The target is a transporter from Burkholderiales, or possibly just one domain of it.

Target sequence: MSSLPPPSSPPSAPPAHPPAQARNPLHGLTLEAIVTALADYYGWEGLAERIPVRCFSHEPSVGSSLKFLRKTPWAREKVEGLYLFTLRESRRAQGGRSSEQSPR

The starting binder is a helical miniprotein of 94 residues: MKLKDLIEKYGEKYSGATAMLGDALAEKNKDKLDEELTLEKLEEYYNQLVDIAENEMVPPSEAKKNSKLGKINRKMMKDSKEFFKEIYEELKNQ

Predicted complex (target, then binder):
Amino acid sequence: MSSLPPPSSPPSAPPAHPPAQARNPLHGLTLEAIVTALADYYGWEGLAERIPVRCFSHEPSVGSSLKFLRKTPWAREKVEGLYLFTLRESRRAQGGRSSEQSPR
Amino acid sequence: MKLKDLIEKYGEKYSGATAMLGDALAEKNKDKLDEELTLEKLEEYYNQLVDIAENEMVPPSEAKKNSKLGKINRKMMKDSKEFFKEIYEELKNQ
Repeated sequence: MSSLPPPSSPPSAPPAHPPAQARNPLHGLTLEAIVTALADYYGWEGLAERIPVRCFSHEPSVGSSLKFLRKTPWAREKVEGLYLFTLRESRRAQGGRSSEQSPR
Repeated sequence: MKLKDLIEKYGEKYSGATAMLGDALAEKNKDKLDEELTLEKLEEYYNQLVDIAENEMVPPSEAKKNSKLGKINRKMMKDSKEFFKEIYEELKNQ
């Protein structure tokens, strides 16, 4: 038994385990995973058109985007919102194949 | 008029990149949202908004291109300039 109890007070360090707000739809996703998925889905050009920030249009990479977004909460919020929108649209497209009719 | 009132009017009037620029300005000045605007502070906020656009959003090299990003930037900057000019005239006439 080597586990530590979860923090129950406002510590000076961040929590070491999933927070009670684990129902956040972004739970378990890193910013790296989010940016990677968005760049894959839209391409860097498409991503820049939707969220016109420099890191998506000027020598774009996942690494440079993470550096900017960690320092820039307004942009990170837009990126996370776009990811949730994209996930919802992606699930709708996949769900369309499940509407088959049963034969007699 | 307070800075927060300017930000609220800006966000109500615009969408897309122009609205994002207002959100960026608000975030960078969140400790000043309750401060009253003067003509001098309004000019400073406009200059800061231009800096945000050029340094964090669409750099001048992309803004000059005949592209979707170039068009987005030109509209964003035109809208912002017109808005701040209108607020300037309102404050000057008080």

The site is a patch of short helices and loops. On the target, Ile51, Pro52, Phe68 and Trp74 offer nonpolar surface, while Glu49, Arg54 and Lys78 supply charge. The binder meets it mainly with helices 2, 3 and 5. All structures here are computed, and every change in binding is a prediction rather than a measurement. Each mutant adds swaps to the best binder so far, the incumbent, and is compared with it.

The first mutant carries K9L and S15I, and its predicted affinity is higher. Neither position, in helix 1 and the following loop, touches the target steadily before or after. Binder Asp23 adds packing to its salt bridge with target Lys78, but the contacts don't reveal how the swaps help. Both are kept.

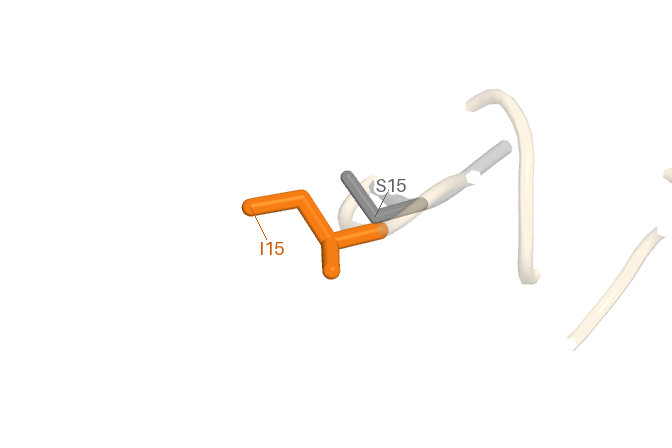
S15I, with no target residue close enough to draw; in close-ups the old side chain is gray, the new one orange and target residues blue. Here and below, any dashes link polar atoms that lie close in one sampled model; a bond that most other predictions lack is treated as absent in the text.

With M20L, D23E, E27I and I72R, the modelled interaction gets weaker. In helix 2, Leu20 adds contact with target Trp74 and Glu23 keeps the salt bridge, but Ile27 cannot make the glutamate's hydrogen bond to the Trp74 backbone. In helix 5, Arg72 loses isoleucine's packing against target Glu49. The binder shifts, and its Lys68 also lets go of Glu49, which may be part of the cost.

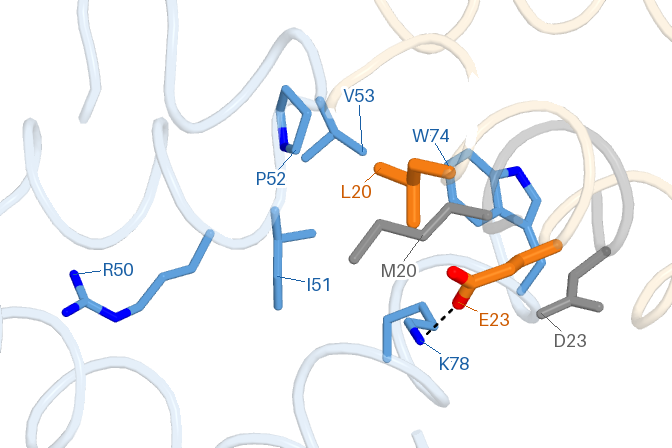
M20L and D23E beside target Ile51, Pro52, Trp74 and Lys78.

Next come N66S and K85E, and this mutant ranks higher. Both positions, in a loop and helix 5, lack steady target contacts, so the effect is presumably indirect. Binder Glu62 now packs and hydrogen-bonds with target Ser57, and binder Met20 trades target Ile51 for Trp74, while a little packing on target Pro52 and Lys78 is lost. This becomes the incumbent.

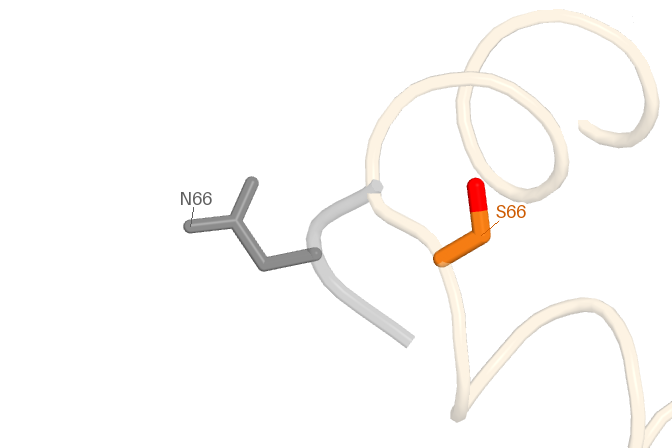
N66S, with the old binder laid onto the new pose and no target residue in range.

Y10F, A19Q, L37I and L39P leave predicted affinity about the same. Gln19 in helix 2 just grazes target Lys78, and the other three stay clear of the interface. The incumbent stays.

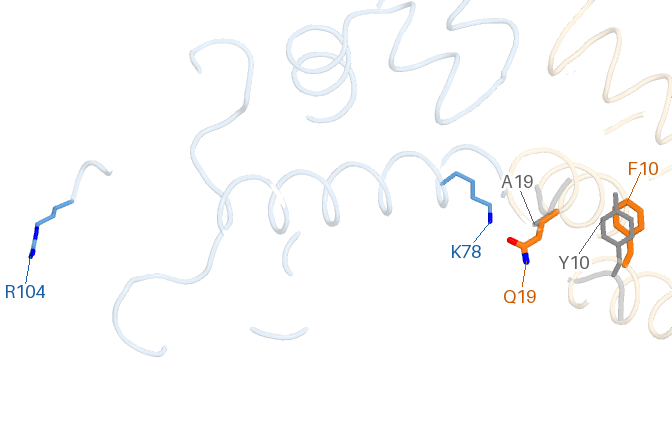
A19Q and Y10F with target Lys78 and Arg104.

Pairing M57I with E62T makes binding far less likely, by the model, and no convincing complex emerges. In the incumbent, Met57 of helix 3 lies against target Pro52 and Trp74 and shares a backbone hydrogen bond with target Arg54. Glu62 of helix 4 hydrogen-bonds to target Ser57 and His58. Both replacements are shorter and branch near the backbone, so either may fall short of its partners.

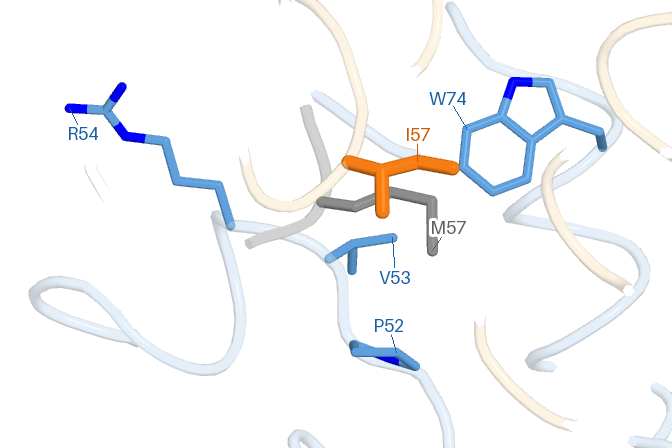
M57I among target Pro52, Val53, Arg54 and Trp74.

The mutant with G11K and I72W ranks far lower. The model cannot place it with confidence. Binder Gly11 has no steady target contact, whereas Ile72 rests on target Glu49 and Pro52. Tryptophan may be too bulky there, though replacing glycine could also strain helix 1.

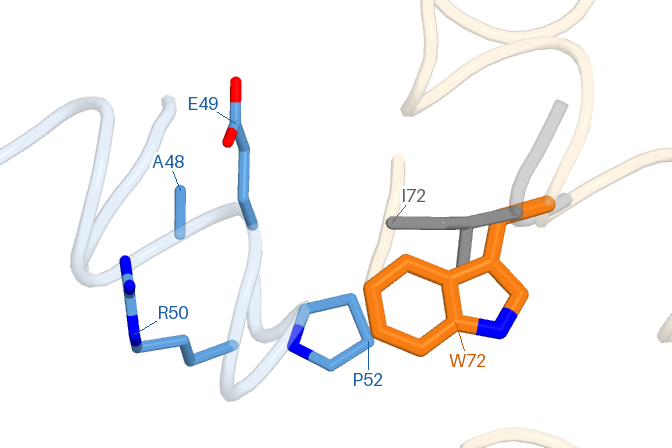
I72W near target Ala48, Glu49, Arg50 and Pro52.

G16A, E27N, E56R and I72M together are predicted to destabilize the complex severely. No reliable arrangement remains. Apart from loop residue Gly16, all were interface positions: Glu27 against target Pro73 and Trp74, Glu56 against target Phe68 and the Arg54 backbone, and Ile72 against target Glu49 and Pro52. With three disturbed at once, the cause can't be singled out.

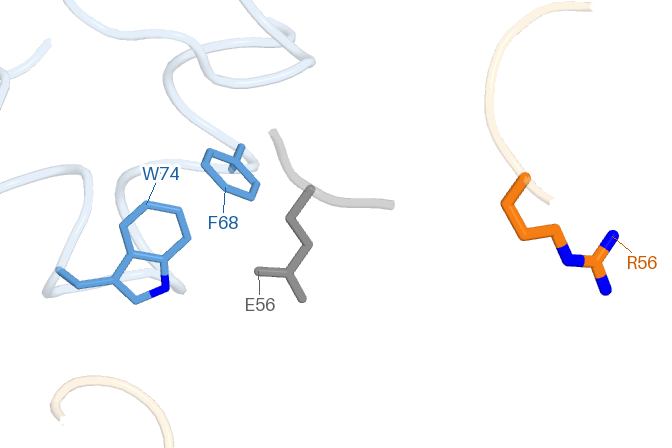
E56R by target Phe68 and Trp74, with the mutant laid onto the incumbent's pose.

For A19G, E27V, V58I and S67P, the modelled interaction gets stronger. Val27 gives up target Pro73 but keeps Trp74, a natural partner for a small nonpolar group. In the loop after helix 3, Ile58 packs against target Pro52, which valine only brushed, plausibly thanks to its extra carbon. Gly19 and Pro67 make no steady target contact.

Elsewhere, binder Asn55 gains a backbone hydrogen bond with target Arg54, Met20 returns from target Trp74 to Ile51, and Asp23 packs on target Lys78 again. Binder Glu62 loses its hydrogen bond to target Ser57, and Ile72 leaves target Pro52. All four swaps carry forward, with the credit undivided.

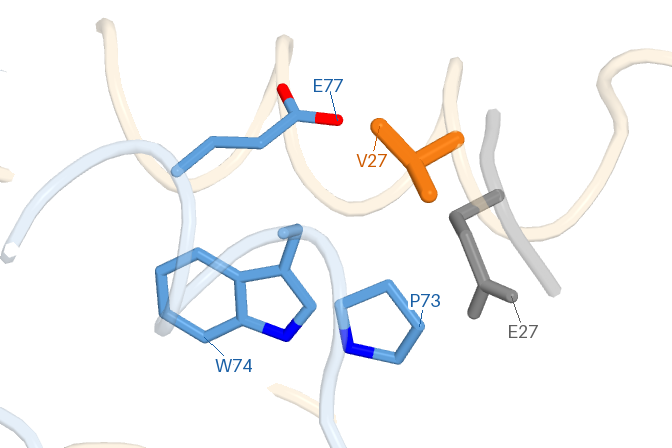
E27V next to target Pro73, Trp74 and Glu77.

Adding A24P and V27M makes predicted affinity much lower. Both positions still touch target Trp74, and Met27 even reaches Pro73, so the contacts don't explain the drop. Proline lacks the backbone NH that a helix relies on and may distort helix 2.

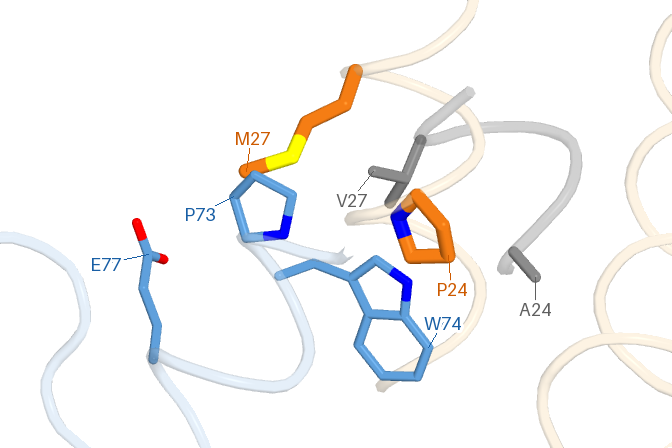
V27M and A24P facing target Pro73, Trp74 and Glu77.

A mutant combining M20L, A24L, E62D and L69F ranks much lower. It finds no dependable placement. Binder Met20 had spanned target Ile51, Pro52 and Lys78, while Leu69 only skimmed target Ala48 and Ser57. Leucine may crowd target Trp74 where Ala24 fitted, and Asp62, one carbon shorter than glutamate, may miss target His58.

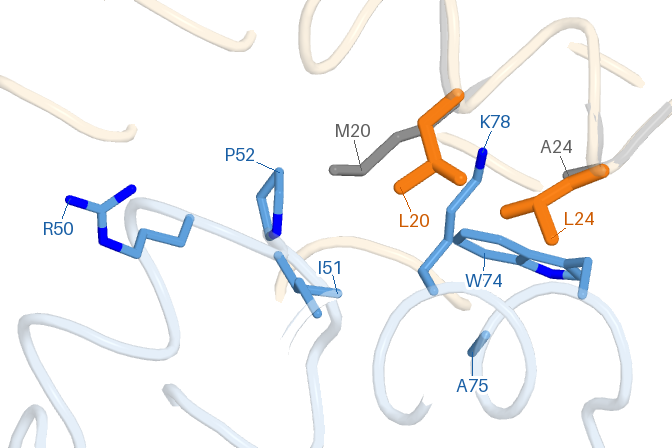
M20L and A24L near target Ile51, Pro52, Trp74 and Lys78, overlaid on the incumbent's pose.

With G16N, A24Q, E43K and I52F, the binder is much less likely to bind, by the model. Its position on the target becomes uncertain. Binder positions 16 and 43 had no steady contacts, but Ala24 and helix 3's Ile52 both leaned on target Trp74. Enlarging two neighbors of the same ring could leave it too little room.

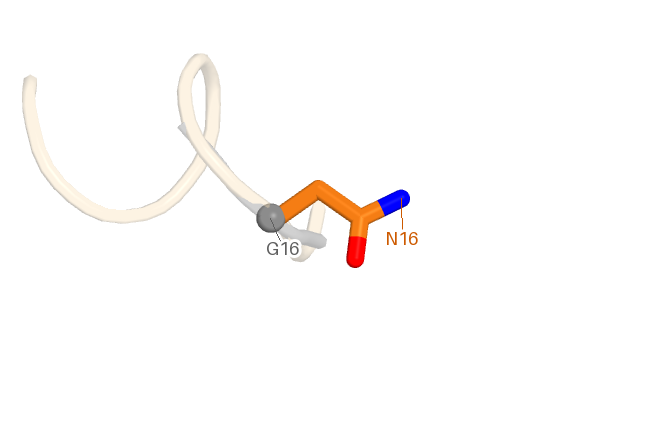
G16N, overlaid on the incumbent's pose, with no target residue in range.

K28S and N55F weaken the modelled interaction. Ser28 loses lysine's faint touch on target Trp74. Phe55 only grazes target Arg54, without the backbone hydrogen bond seen with asparagine. That is the more substantial contact to lose, and the likelier explanation.

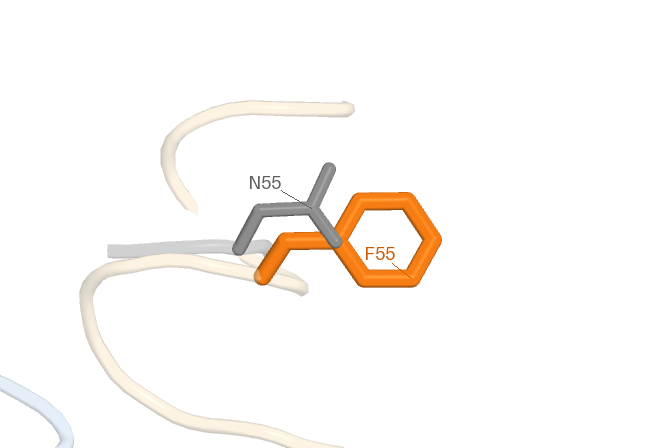
N55F, with no target residue near enough to show.

E56Q with K68I gives a sharply lower predicted affinity. Gln56 retains all of glutamate's contacts, packing on target Phe68 and hydrogen-bonding with target Trp74 and the Arg54 backbone. Binder Ile68 still touches target Glu49 but cannot form lysine's salt bridge. The missing ion pair is the visible suspect, although removing the charge at binder position 56 could matter too.

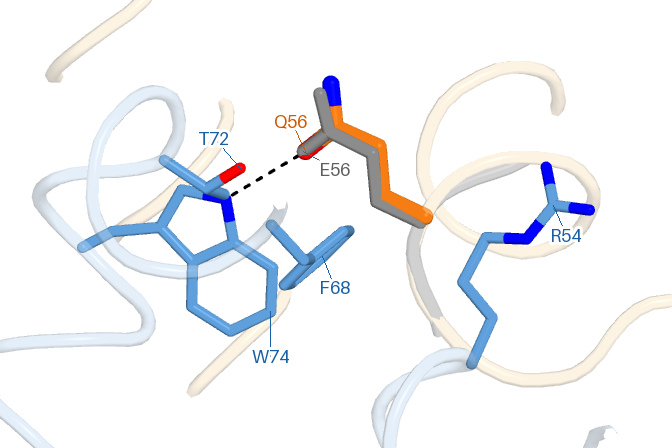
E56Q with target Arg54, Phe68, Thr72 and Trp74.

The set D23E, M57F, E62K and L69F is predicted to destabilize the complex greatly. The model settles on no trustworthy binding mode. A rigid phenylalanine may not fit between target Pro52 and Trp74 as flexible Met57 did, and Lys62 reverses the charge facing target His58. Glu23 also lengthens the partner of target Lys78, and Phe69 adds bulk at the rim.

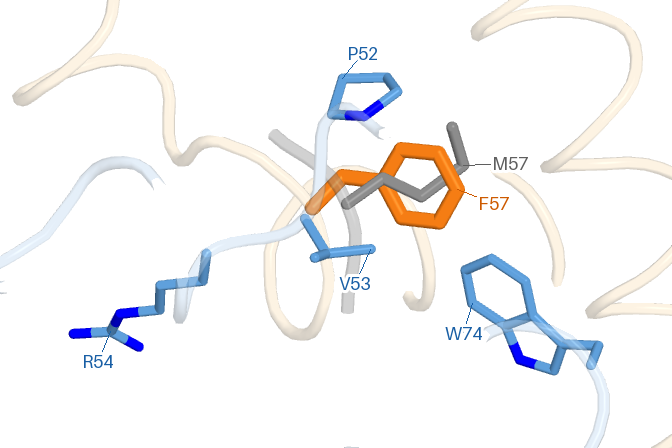
M57F beside target Pro52, Val53, Arg54 and Trp74.

After N55S and I58F, the design ranks far lower. Like phenylalanine before it, serine at 55 loses the backbone hydrogen bond to target Arg54. Phe58 still meets target Pro52, but its ring may displace the loop. Binder Glu62 comes away from target Ser57, while Leu69 picks up target Glu49.

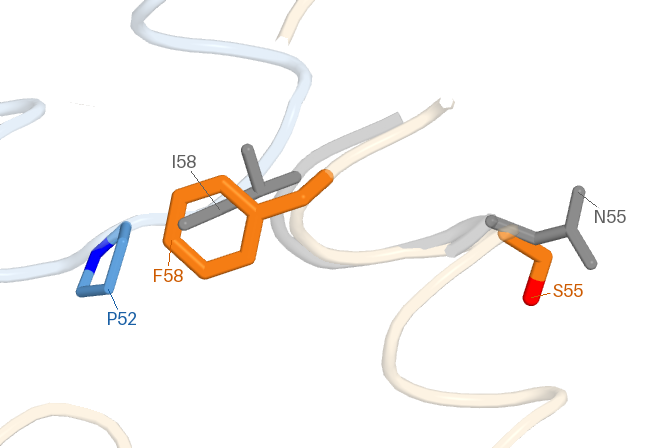
I58F and N55S with target Pro52.

Predicted affinity falls steeply with A24L, N55E, M57L and E62T. No credible complex forms. The replaced residues had contacted target Trp74, Arg54, Pro52, Ser57 and His58, a large share of the site. Leucine is as nonpolar as methionine, but with three other swaps present, its fit at 57 cannot be judged separately.

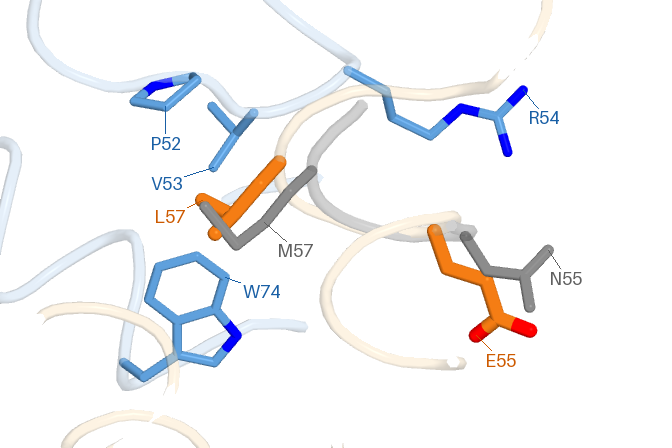
M57L and N55E near target Pro52, Arg54 and Trp74, overlaid on the incumbent's pose.

A24V and V27I make the modelled interaction much weaker. Though only three carbons are added, Ile27 now scarcely reaches target Trp74, while Val24 stays on it and Met20 joins in. Binder Asp23 stops packing on target Lys78, and Glu56 leaves target Phe68. This suggests a snug fit in which extra volume pushes other contacts apart.

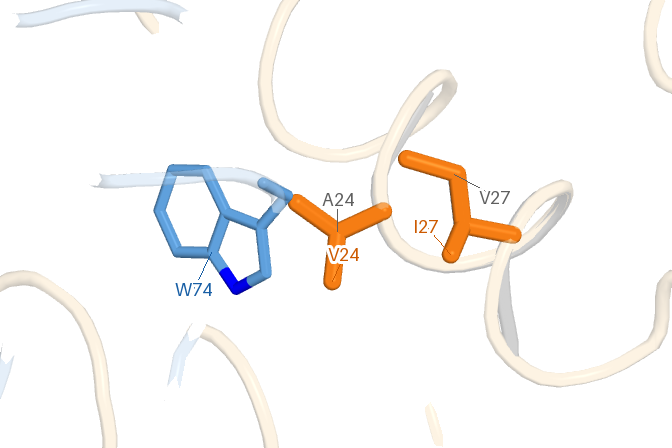
V27I and A24V at target Trp74, with the old binder laid onto the new pose.

Combining K28R, I52V, E56K and M57A leaves the binder far less likely to bind, by the model. It cannot be positioned reliably. All four original residues touched target Trp74, Lys28 only faintly. Trimming binder Ile52 and Met57 probably strips nonpolar cover from the ring, and Lys56 cannot accept a hydrogen bond as glutamate can.

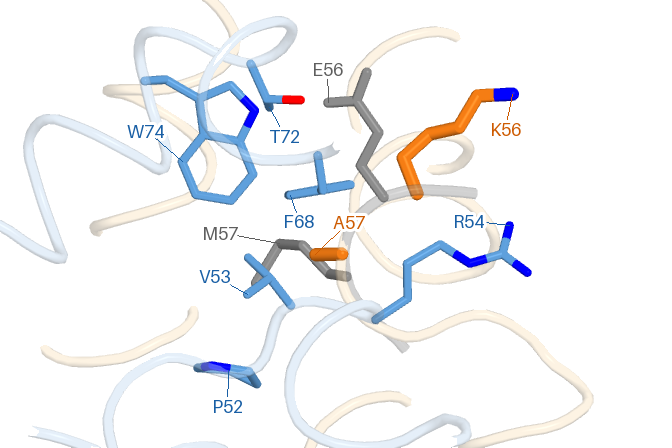
E56K and M57A among target Pro52, Arg54, Phe68 and Trp74, overlaid on the incumbent's pose.

V27L, E56M, E62N and L69G rank far below the incumbent. The predicted arrangement is unreliable. Leu27 adds bulk beside target Trp74, Met56 removes the carboxylate near that ring, and Asn62 shortens the reach toward target His58. Gly69 may also loosen helix 5. Any of these could contribute.

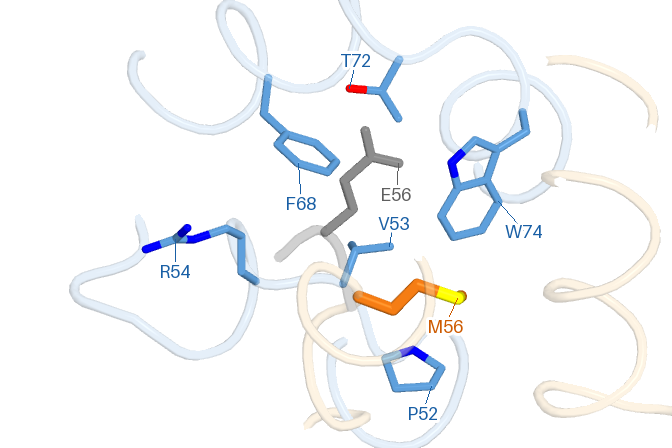
E56M by target Arg54, Phe68, Thr72 and Trp74, overlaid on the incumbent's pose.

The best design overall carries K9L, S15I, A19G, E27V, V58I, N66S, S67P and K85E. It ranks far higher than the start, and its predicted interface is confident.

Final sequence: MKLKDLIELYGEKYIGATGMLGDALAVKNKDKLDEELTLEKLEEYYNQLVDIAENEMIPPSEAKKSPKLGKINRKMMKDSKEFFEEIYEELKNQ

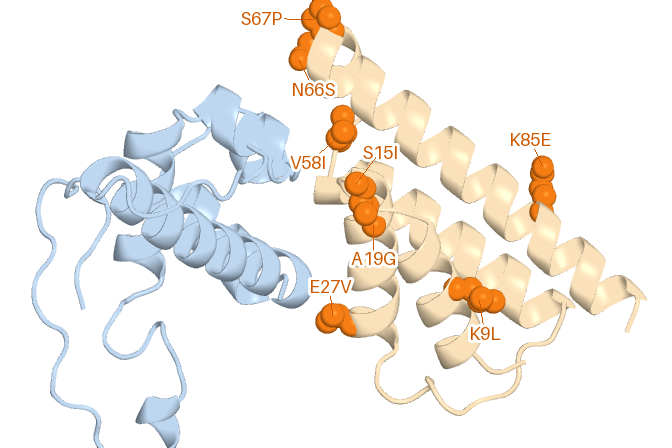
The final complex, with the target pale blue, the binder pale orange and side chains that differ from the start as orange spheres.

So what does this target want? Since swaps always came in groups, preferences at single positions are inferences. The predictions favor a close-fitting nonpolar cradle for target Trp74 and Pro52: small Ala24 and Val27, flexible Met20 and Met57, and medium-sized Ile52 and Ile58 on the binder.

Around that core, they favor keeping the polar contacts. Binder Asn55, Glu56 and Met57 make backbone hydrogen bonds with target Arg54, which binder Pro59 also packs against. Glu56 additionally engages target Phe68 and Trp74, and long, acidic Glu62 reaches target His58. Two salt bridges complete the interface, binder Asp23 with target Lys78 and binder Lys68 with target Glu49.

The predictions argue against proline or extra bulk at binder position 24, aromatic rings at 52, 55, 58, 69 or 72, and losing the positive charge at 68. Every mutant that replaced Ala24, Glu56, Met57 or Glu62 ranked far lower. The predicted gains came from leaving those alone, with modest nonpolar adjustments at 27 and 58 and swaps away from the interface.